A small protein whose surface mixes exposed hydrophobic side chains with acidic ones poses a double problem: a binder must cover the greasy groups without stranding the carboxylates away from water or a partner. The target here, the Act minimal PKS acyl carrier protein from Amycolatopsis cihanbeyliensis, offers such a surface to an 89-residue helical minibinder. Every structure and every effect on binding described below comes from computation, and none has been measured.

Target sequence: MRTFTFADLQDALDASLGAGNAIPLYEHNLDTTYDELGVDSLTLYELVTRIQDNFAVAVTDDQVDQMTTPRRTLDTVNARLADGAETTA

Starting binder: SDEEEEARLRRELGPEFAKLFERVRERIEEAGRRGLTAEARAFFLRLAGFVARQLIRKHPEFFERNPELAAELRRIFRRRVAELIRRYQ

Co-folded model of the target and the binder:
Amino acid sequence: MRTFTFADLQDALDASLGAGNAIPLYEHNLDTTYDELGVDSLTLYELVTRIQDNFAVAVTDDQVDQMTTPRRTLDTVNARLADGAETTA
Amino acid sequence: SDEEEEARLRRELGPEFAKLFERVRERIEEAGRRGLTAEARAFFLRLAGFVARQLIRKHPEFFERNPELAAELRRIFRRRVAELIRRYQ
């Protein structure tokens, strides 16, 4: 079973922001909202889509609506990965 | 009318509405250069819904006073995105 890590989230965010843009994530800002970090809703939706593709995991639109912080993204994606592992076993 | 309601929403939400729509438009145009798949069209319609919901969440006092305009924002944003999508079918 694959785990979605902090480094994986940073990679997805970097890819969604594109060249010349960087918003570094740290343990101390995992509970900072994406709005406060400067990640707008378009970037957030694209990064979640990239995560779904790269990790073969699905999240609902309601779940994305609740991803206000990087920690919530980490928790939601890992919960979905655990659900997927459960159903395939 | 849709034009009057959109103008009101643009005035009340400030430049954020215009900036987000412009970024979504640019992404649709980029994807459309190679032709939009059914999957890409569905993605952009879901993105439109997400962006509208996040705008509503960020302006709670306005949408508490004007709850009908929340439905209008979602409808207008989706319609504008659907129009752009049709250009690249």

In the starting model, binder helix 3 lays F43, R46, L47 and F50 against the target's Y45, while V51 and Q54 meet the target's S41. Further along, binder R53 and R57 engage the target's D65, and K58 pairs with its D35. From helix 2, binder L20, R23, V24 and R27 cover the target's D40, L42, T43 and E46. Each variant is made from, and compared with, the working design, meaning the best one so far. All substitutions are in the binder.

The first variant combines G49N and V51I, both in helix 3, and ranks higher than the start. Position 49 has no lasting contact with the target as either glycine or asparagine. V51 rests against the target's S41, whereas the larger I51 only grazes S41 and L42. These contacts do not explain the gain, and neither substitution can be credited alone. Both enter the working design.

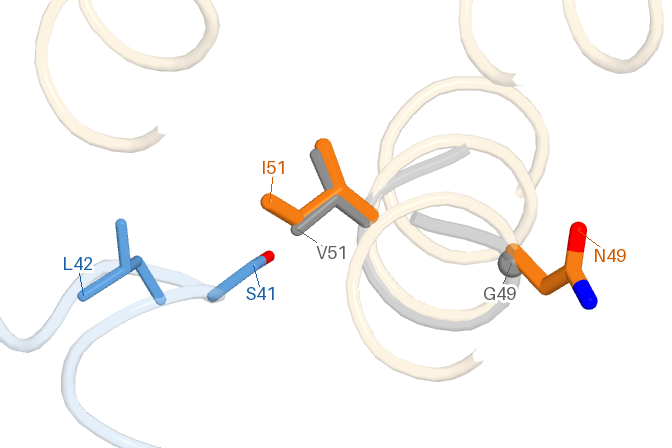
V51I and G49N near the target's S41 and L42, with old side chains in gray, new ones in orange and target residues in blue. Only one of the repeated predictions is pictured each time, with dashes for its possible hydrogen bonds; the discussion ignores those that don't recur across predictions.

F43W, in helix 3, is computed to be favorable. The phenylalanine lies against the target's Y45 and T49; tryptophan keeps both, reaches E46 and donates a hydrogen bond to T49. An indole offers a broader face than a phenyl ring, along with an NH group, which plausibly suits this border between aromatic and polar residues. The gain comes even though binder R23 loses its hydrogen bond to the target's T43 and binder V24 leaves the target's L42. W43 is carried forward.

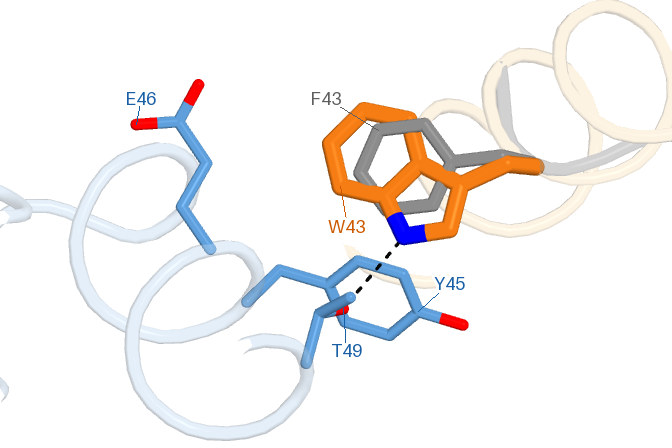
F43W beside the target's Y45, E46 and T49.

With D2M and E5A, the ranking is essentially unchanged. Both positions are in helix 1 and form no steady contact with the target before or after. Removing negative charge might seem useful against an acidic partner, but these charges are probably too remote to matter. The working design stays as it is.

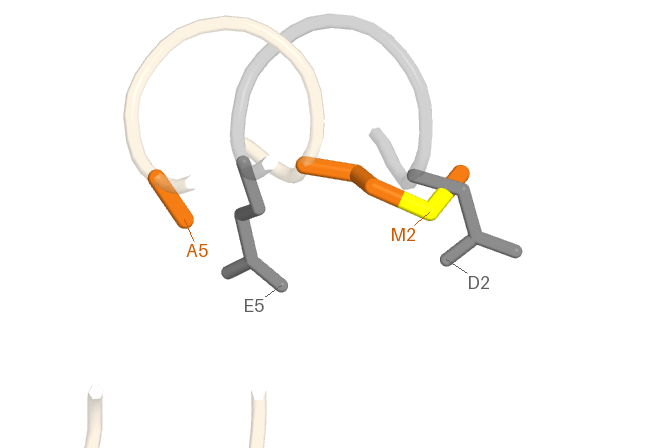
D2M and E5A, with no target residue close enough to be drawn.

Pairing E26G in helix 2 with P60A in helix 4 is computed to be neutral. Neither the old nor the new residues engage the target. Exchanges involving glycine and proline can alter backbone flexibility, but no net effect shows here, and the pair is not kept.

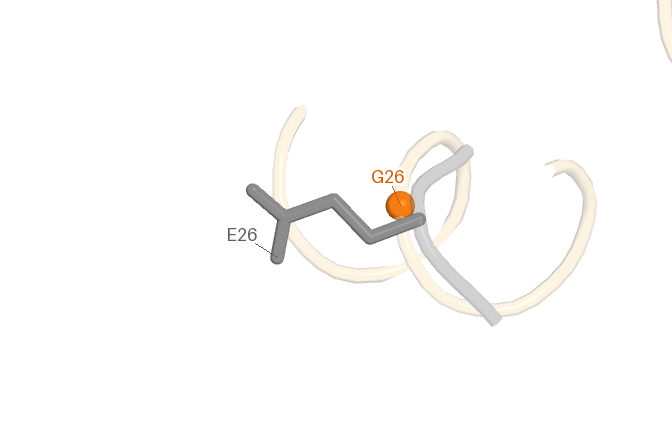
E26G, with no target residue near enough to show.

The helix 2 variant carrying L20F and R23K ranks lower. Locally, little seems amiss: F20 keeps the leucine's contact with the target's D40 and adds L42, while K23, like the arginine, forms a salt bridge with D40 and lies against L42. Elsewhere, binder I51 settles onto the target's S41, but binder R46 and K58 lose their packing against the target's Y45 and D35, respectively. The bulkier ring or the shorter cation may change how the binder sits, so keeping a charge and adding a contact is no assurance of improvement.

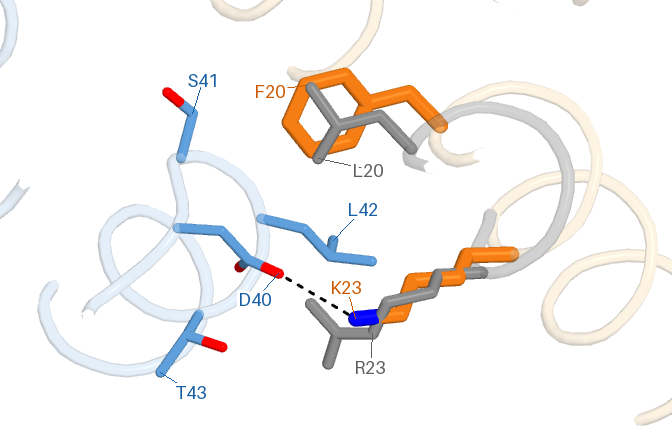
R23K and L20F with the target's D40, S41, L42 and T43.

R23H together with F50M is computed to be strongly unfavorable. Histidine, short and mostly uncharged, stays against the target's L42 and hydrogen bonds to E46, but gives up the salt bridge to D40. F50 spans the target's S41, L44, Y45 and V64, whereas the flexible methionine meets only Y45 and V48. The whole binder shifts: its K19 and L20 come to rest on the target's L42, and its W43 trades the Y45 packing and T49 hydrogen bond for contact with the target's R50. Losing a charge pair and a broad ring together probably removes what holds the helices in register.

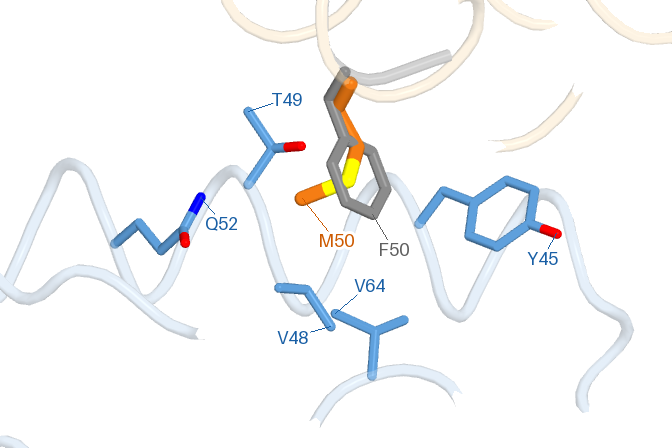
F50M among the target's Y45, V48, T49, Q52 and V64, with the old binder laid onto the new pose.

A71P leaves the ranking about where it was. Proline often disrupts a helix, but this helix 5 position has no steady target contact with either residue, and any local strain apparently does not reach the interface. The working design keeps its alanine.

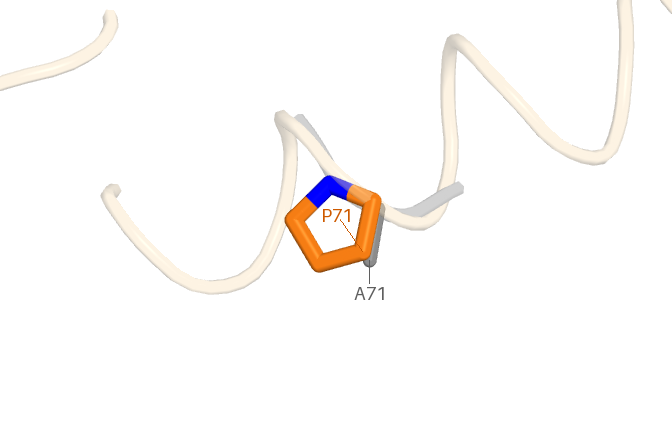
A71P, with no target residue within drawing range.

Introducing R53Y and Q54H into helix 3 gives a variant that ranks far lower. Tyrosine still touches the target's D65 but cannot replace the arginine's salt bridge, and histidine sits on the target's S41 as glutamine does. Binder K58 also loses its salt bridge to the target's D35. The likely lesson is that these carboxylates need a countercharge as well as contact, although the histidine's share in the loss is unknown.

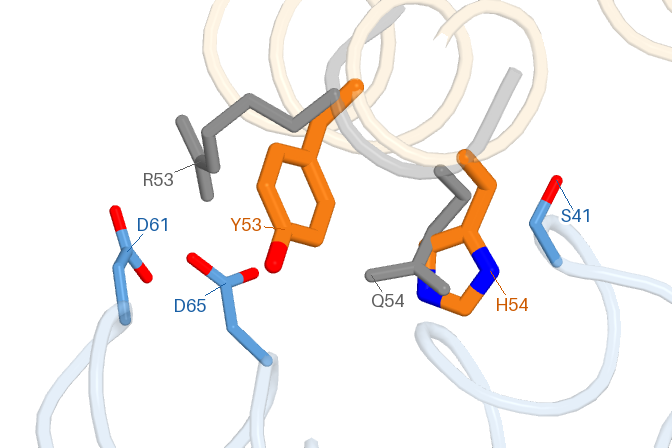
R53Y and Q54H near the target's S41, D61 and D65.

The combination of L20N and F50A is computed to be highly unfavorable. No reliable bound arrangement emerges, so there are no new contacts to read. In the working design, L20 lies against the target's D40 and F50 covers the patch around its L44 and Y45. Replacing a leucine with a polar amide and a ring with a methyl group presumably strips away too much nonpolar surface.

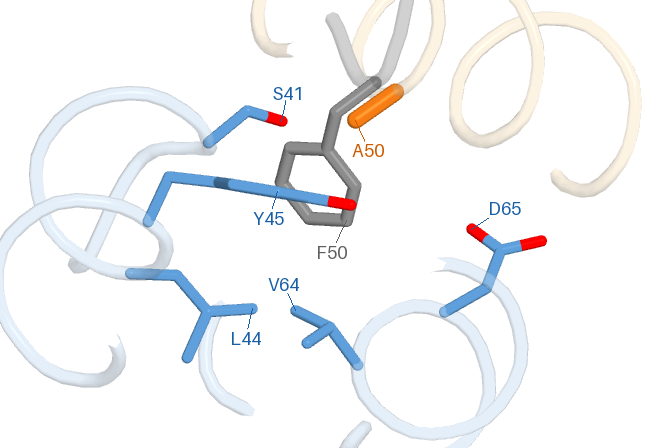
F50A with the target's S41, L44, Y45, V64 and D65.

R46I with K58M, both in helix 3, ranks much lower, and the binder's placement becomes uncertain. R46 normally lies along the target's Y45, and K58 packs against and pairs with its D35. Both replacements are hydrophobic and uncharged, so the variant loses that salt bridge and some general attraction to an acidic surface. Either substitution could be responsible.

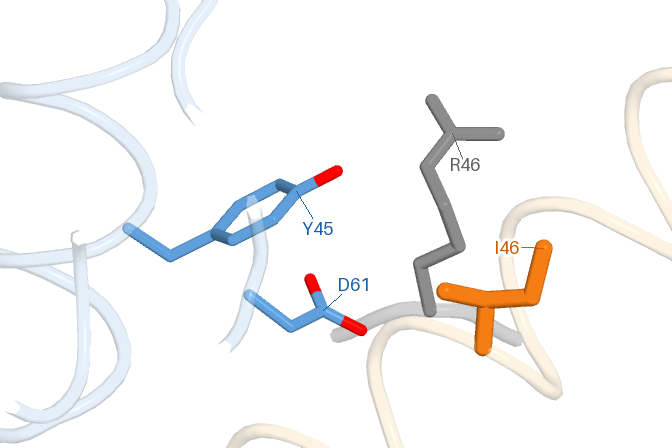
R46I near the target's Y45 and D61.

For L47F plus K58L, the computed effect is severely unfavorable, with no trustworthy model of the complex. L47 fits against the target's L42 and Y45, where a rigid ring may be too bulky, and leucine at 58 offers the target's D35 no charge. The lysine is missing here as in the preceding variant, which is suggestive, but it again changes in company.

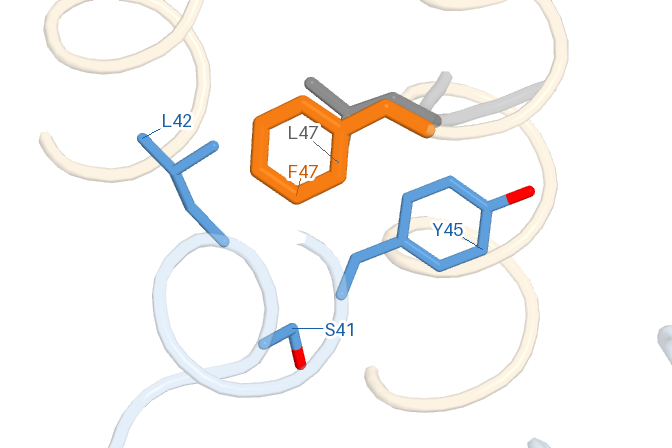
L47F by the target's S41, L42 and Y45, with the variant laid onto the earlier design's pose.

E4A makes no appreciable difference to the ranking. Neither glutamate nor alanine holds a target contact from this helix 1 position, in keeping with the earlier substitutions nearby. It is not adopted.

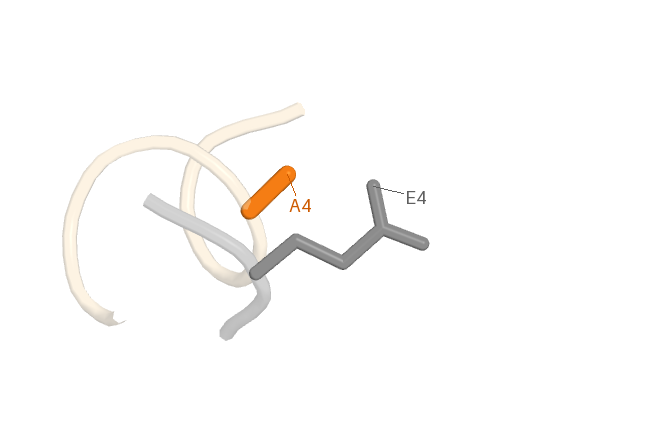
E4A, with no target residue close enough to appear.

A variant with R8F ranks level with the working design. This helix 1 position stays off the target with either side chain. Binder F50 and R57 pick up packing against the target's D65, but the additions bring no computed benefit, and R8 remains.

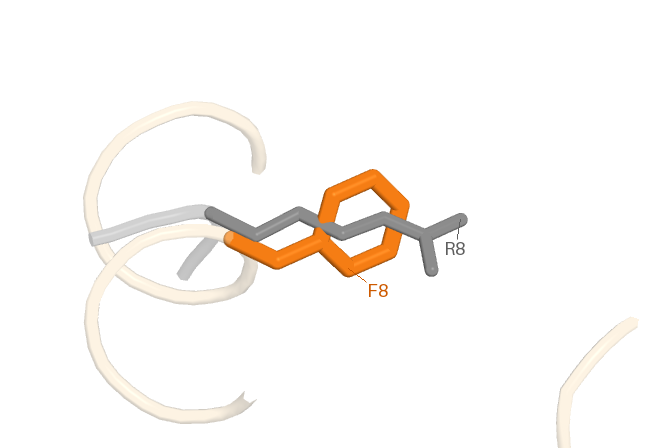
R8F, with no target residue near enough to be drawn.

Making W43S and R46W together is computed to be very unfavorable. The new W46 packs against the target's Y45, as the arginine does, and adds packing and a hydrogen bond with D61. Serine at 43, however, only brushes Y45, abandoning the tryptophan's contacts with the target's E46 and T49. A tryptophan one helical turn along apparently cannot make up for that loss, though removing the arginine's charge may also contribute.

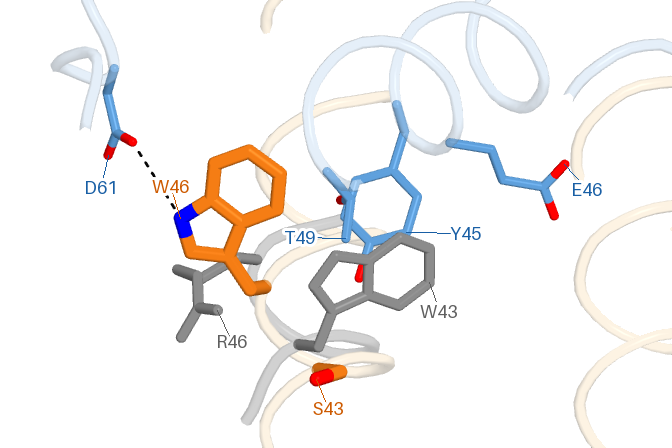
R46W and W43S with the target's Y45, E46, T49 and D61.

F50V with I51N falls far lower in the ranking and yields no dependable binding position. Valine is probably too short to cover the target's S41, L44, Y45 and V64 as phenylalanine does. Asparagine, meanwhile, puts a polar group where isoleucine skims the target's S41 and L42.

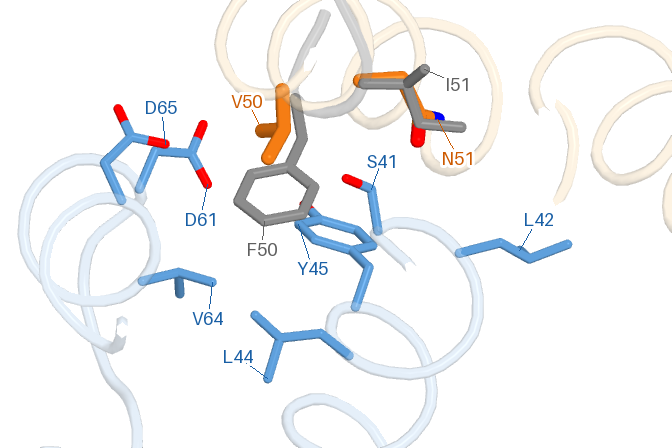
F50V and I51N facing the target's S41, L42, L44, Y45, D61, V64 and D65, with the variant laid onto the earlier design's pose.

When F50V is paired with K58E, the variant also ranks far lower, and its placement is unresolved. Besides shrinking the central ring, it swaps the partner of the target's D35 for a carboxylate, which would be expected to repel it.

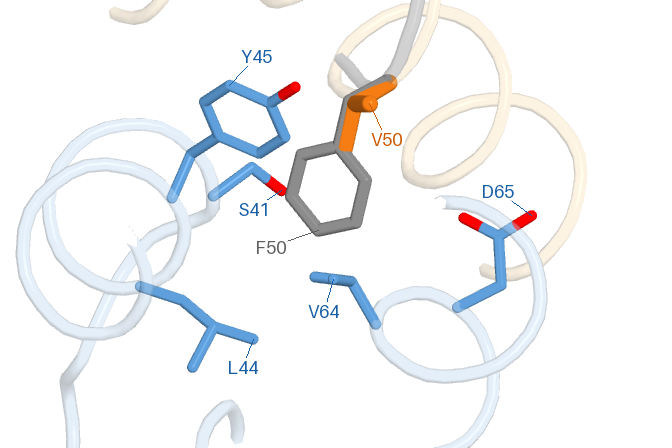
F50V by the target's S41, L44, Y45, V64 and D65, with the variant laid onto the earlier design's pose.

R23E on its own is computed to be unfavorable. The arginine's salt bridge with the target's D40 and its packing on L42 both go, leaving a negative charge close to D40. Because nothing else is substituted, this is direct support for a preference at position 23, most likely for a long, positive side chain.

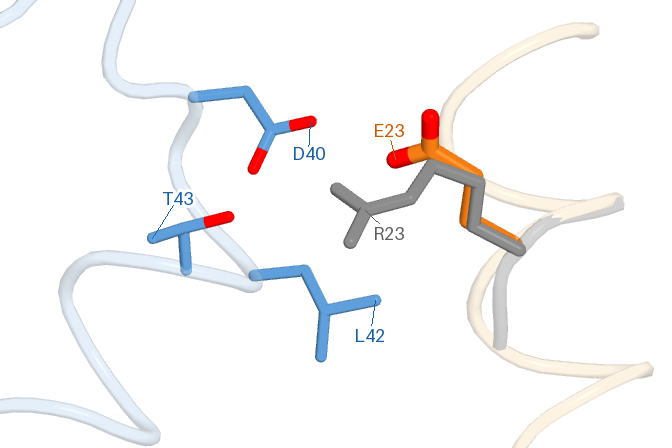
R23E near the target's D40, L42 and T43.

By itself, F50V ranks much lower. Valine retains the target's Y45 but loses S41, L44 and V64. Binder R46 gains a hydrogen bond to the target's Y45, while binder I51 packs on the target's S41 and Q54 hydrogen bonds to it, yet these do not compensate. Removing the ring is thus enough for a large predicted loss. Since a bound arrangement survives here, I51N and K58E may each have added damage in the earlier pairs.

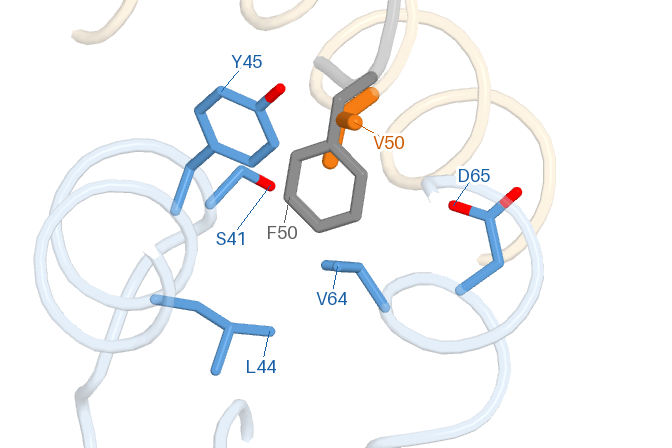
F50V with the target's S41, L44, Y45, V64 and D65.

I51L combined with Q54F is computed to be unfavorable. Leucine sits more fully on the target's S41 than isoleucine does, and phenylalanine takes over the glutamine's contact with that serine. Binder R53 and R57 gain packing on the target's D61 and D65, but binder L20, F50 and K58 lose theirs on the target's D40, L44 and D35, respectively. Added bulk around a small polar residue may lever the binder away from its other contacts.

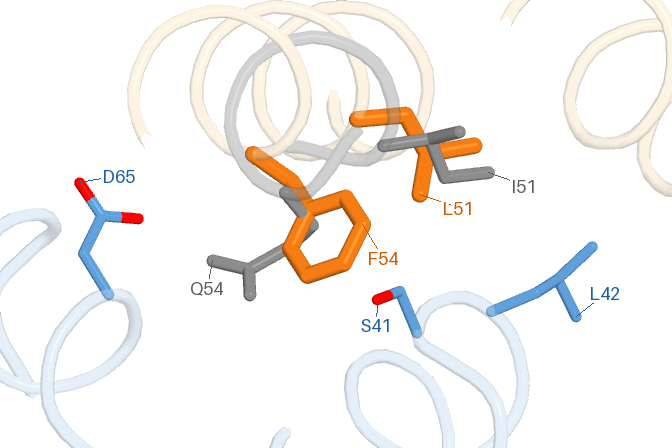
Q54F and I51L near the target's S41, L42 and D65.

The best design overall carries F43W, G49N and V51I. It ranks higher than the start, and its interface is predicted with confidence.

Final binder: SDEEEEARLRRELGPEFAKLFERVRERIEEAGRRGLTAEARAWFLRLANFIARQLIRKHPEFFERNPELAAELRRIFRRRVAELIRRYQ

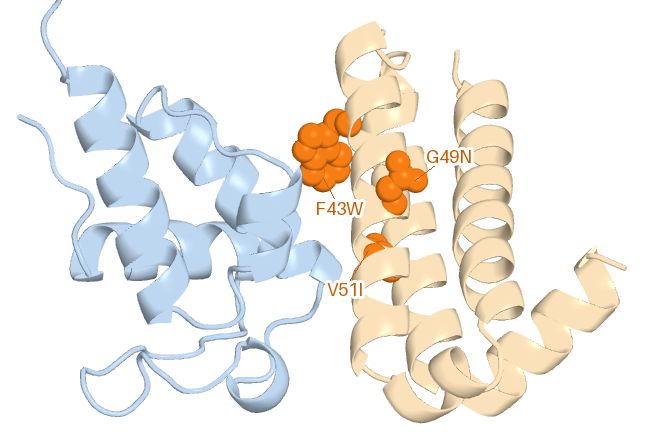
The whole final complex, with the target in pale blue, the binder in pale orange and side chains that differ from the start as orange spheres.

For this target, the predictions favor an aromatic core bordered by positive charge. The clearest preferences are phenylalanine at binder position 50, spanning the target's S41, L44, Y45 and V64, and tryptophan at 43, covering its Y45 and E46 and hydrogen bonding to T49. Around them, binder R23 pairs with the target's D40, R53 with D65 and K58 with D35, though only position 23 is tested alone. Binder R27 and R57, which meet the target's E46 and the backbone of its D65, are never varied. Paired substitutions tentatively support keeping binder L20, R46, L47, I51 and Q54. The predictions argue against shrinking either aromatic residue, neutralizing or reversing the bordering charges, and crowding the target's S41, while the substitutions tried in helices 1, 4 and 5 bring no computed gain.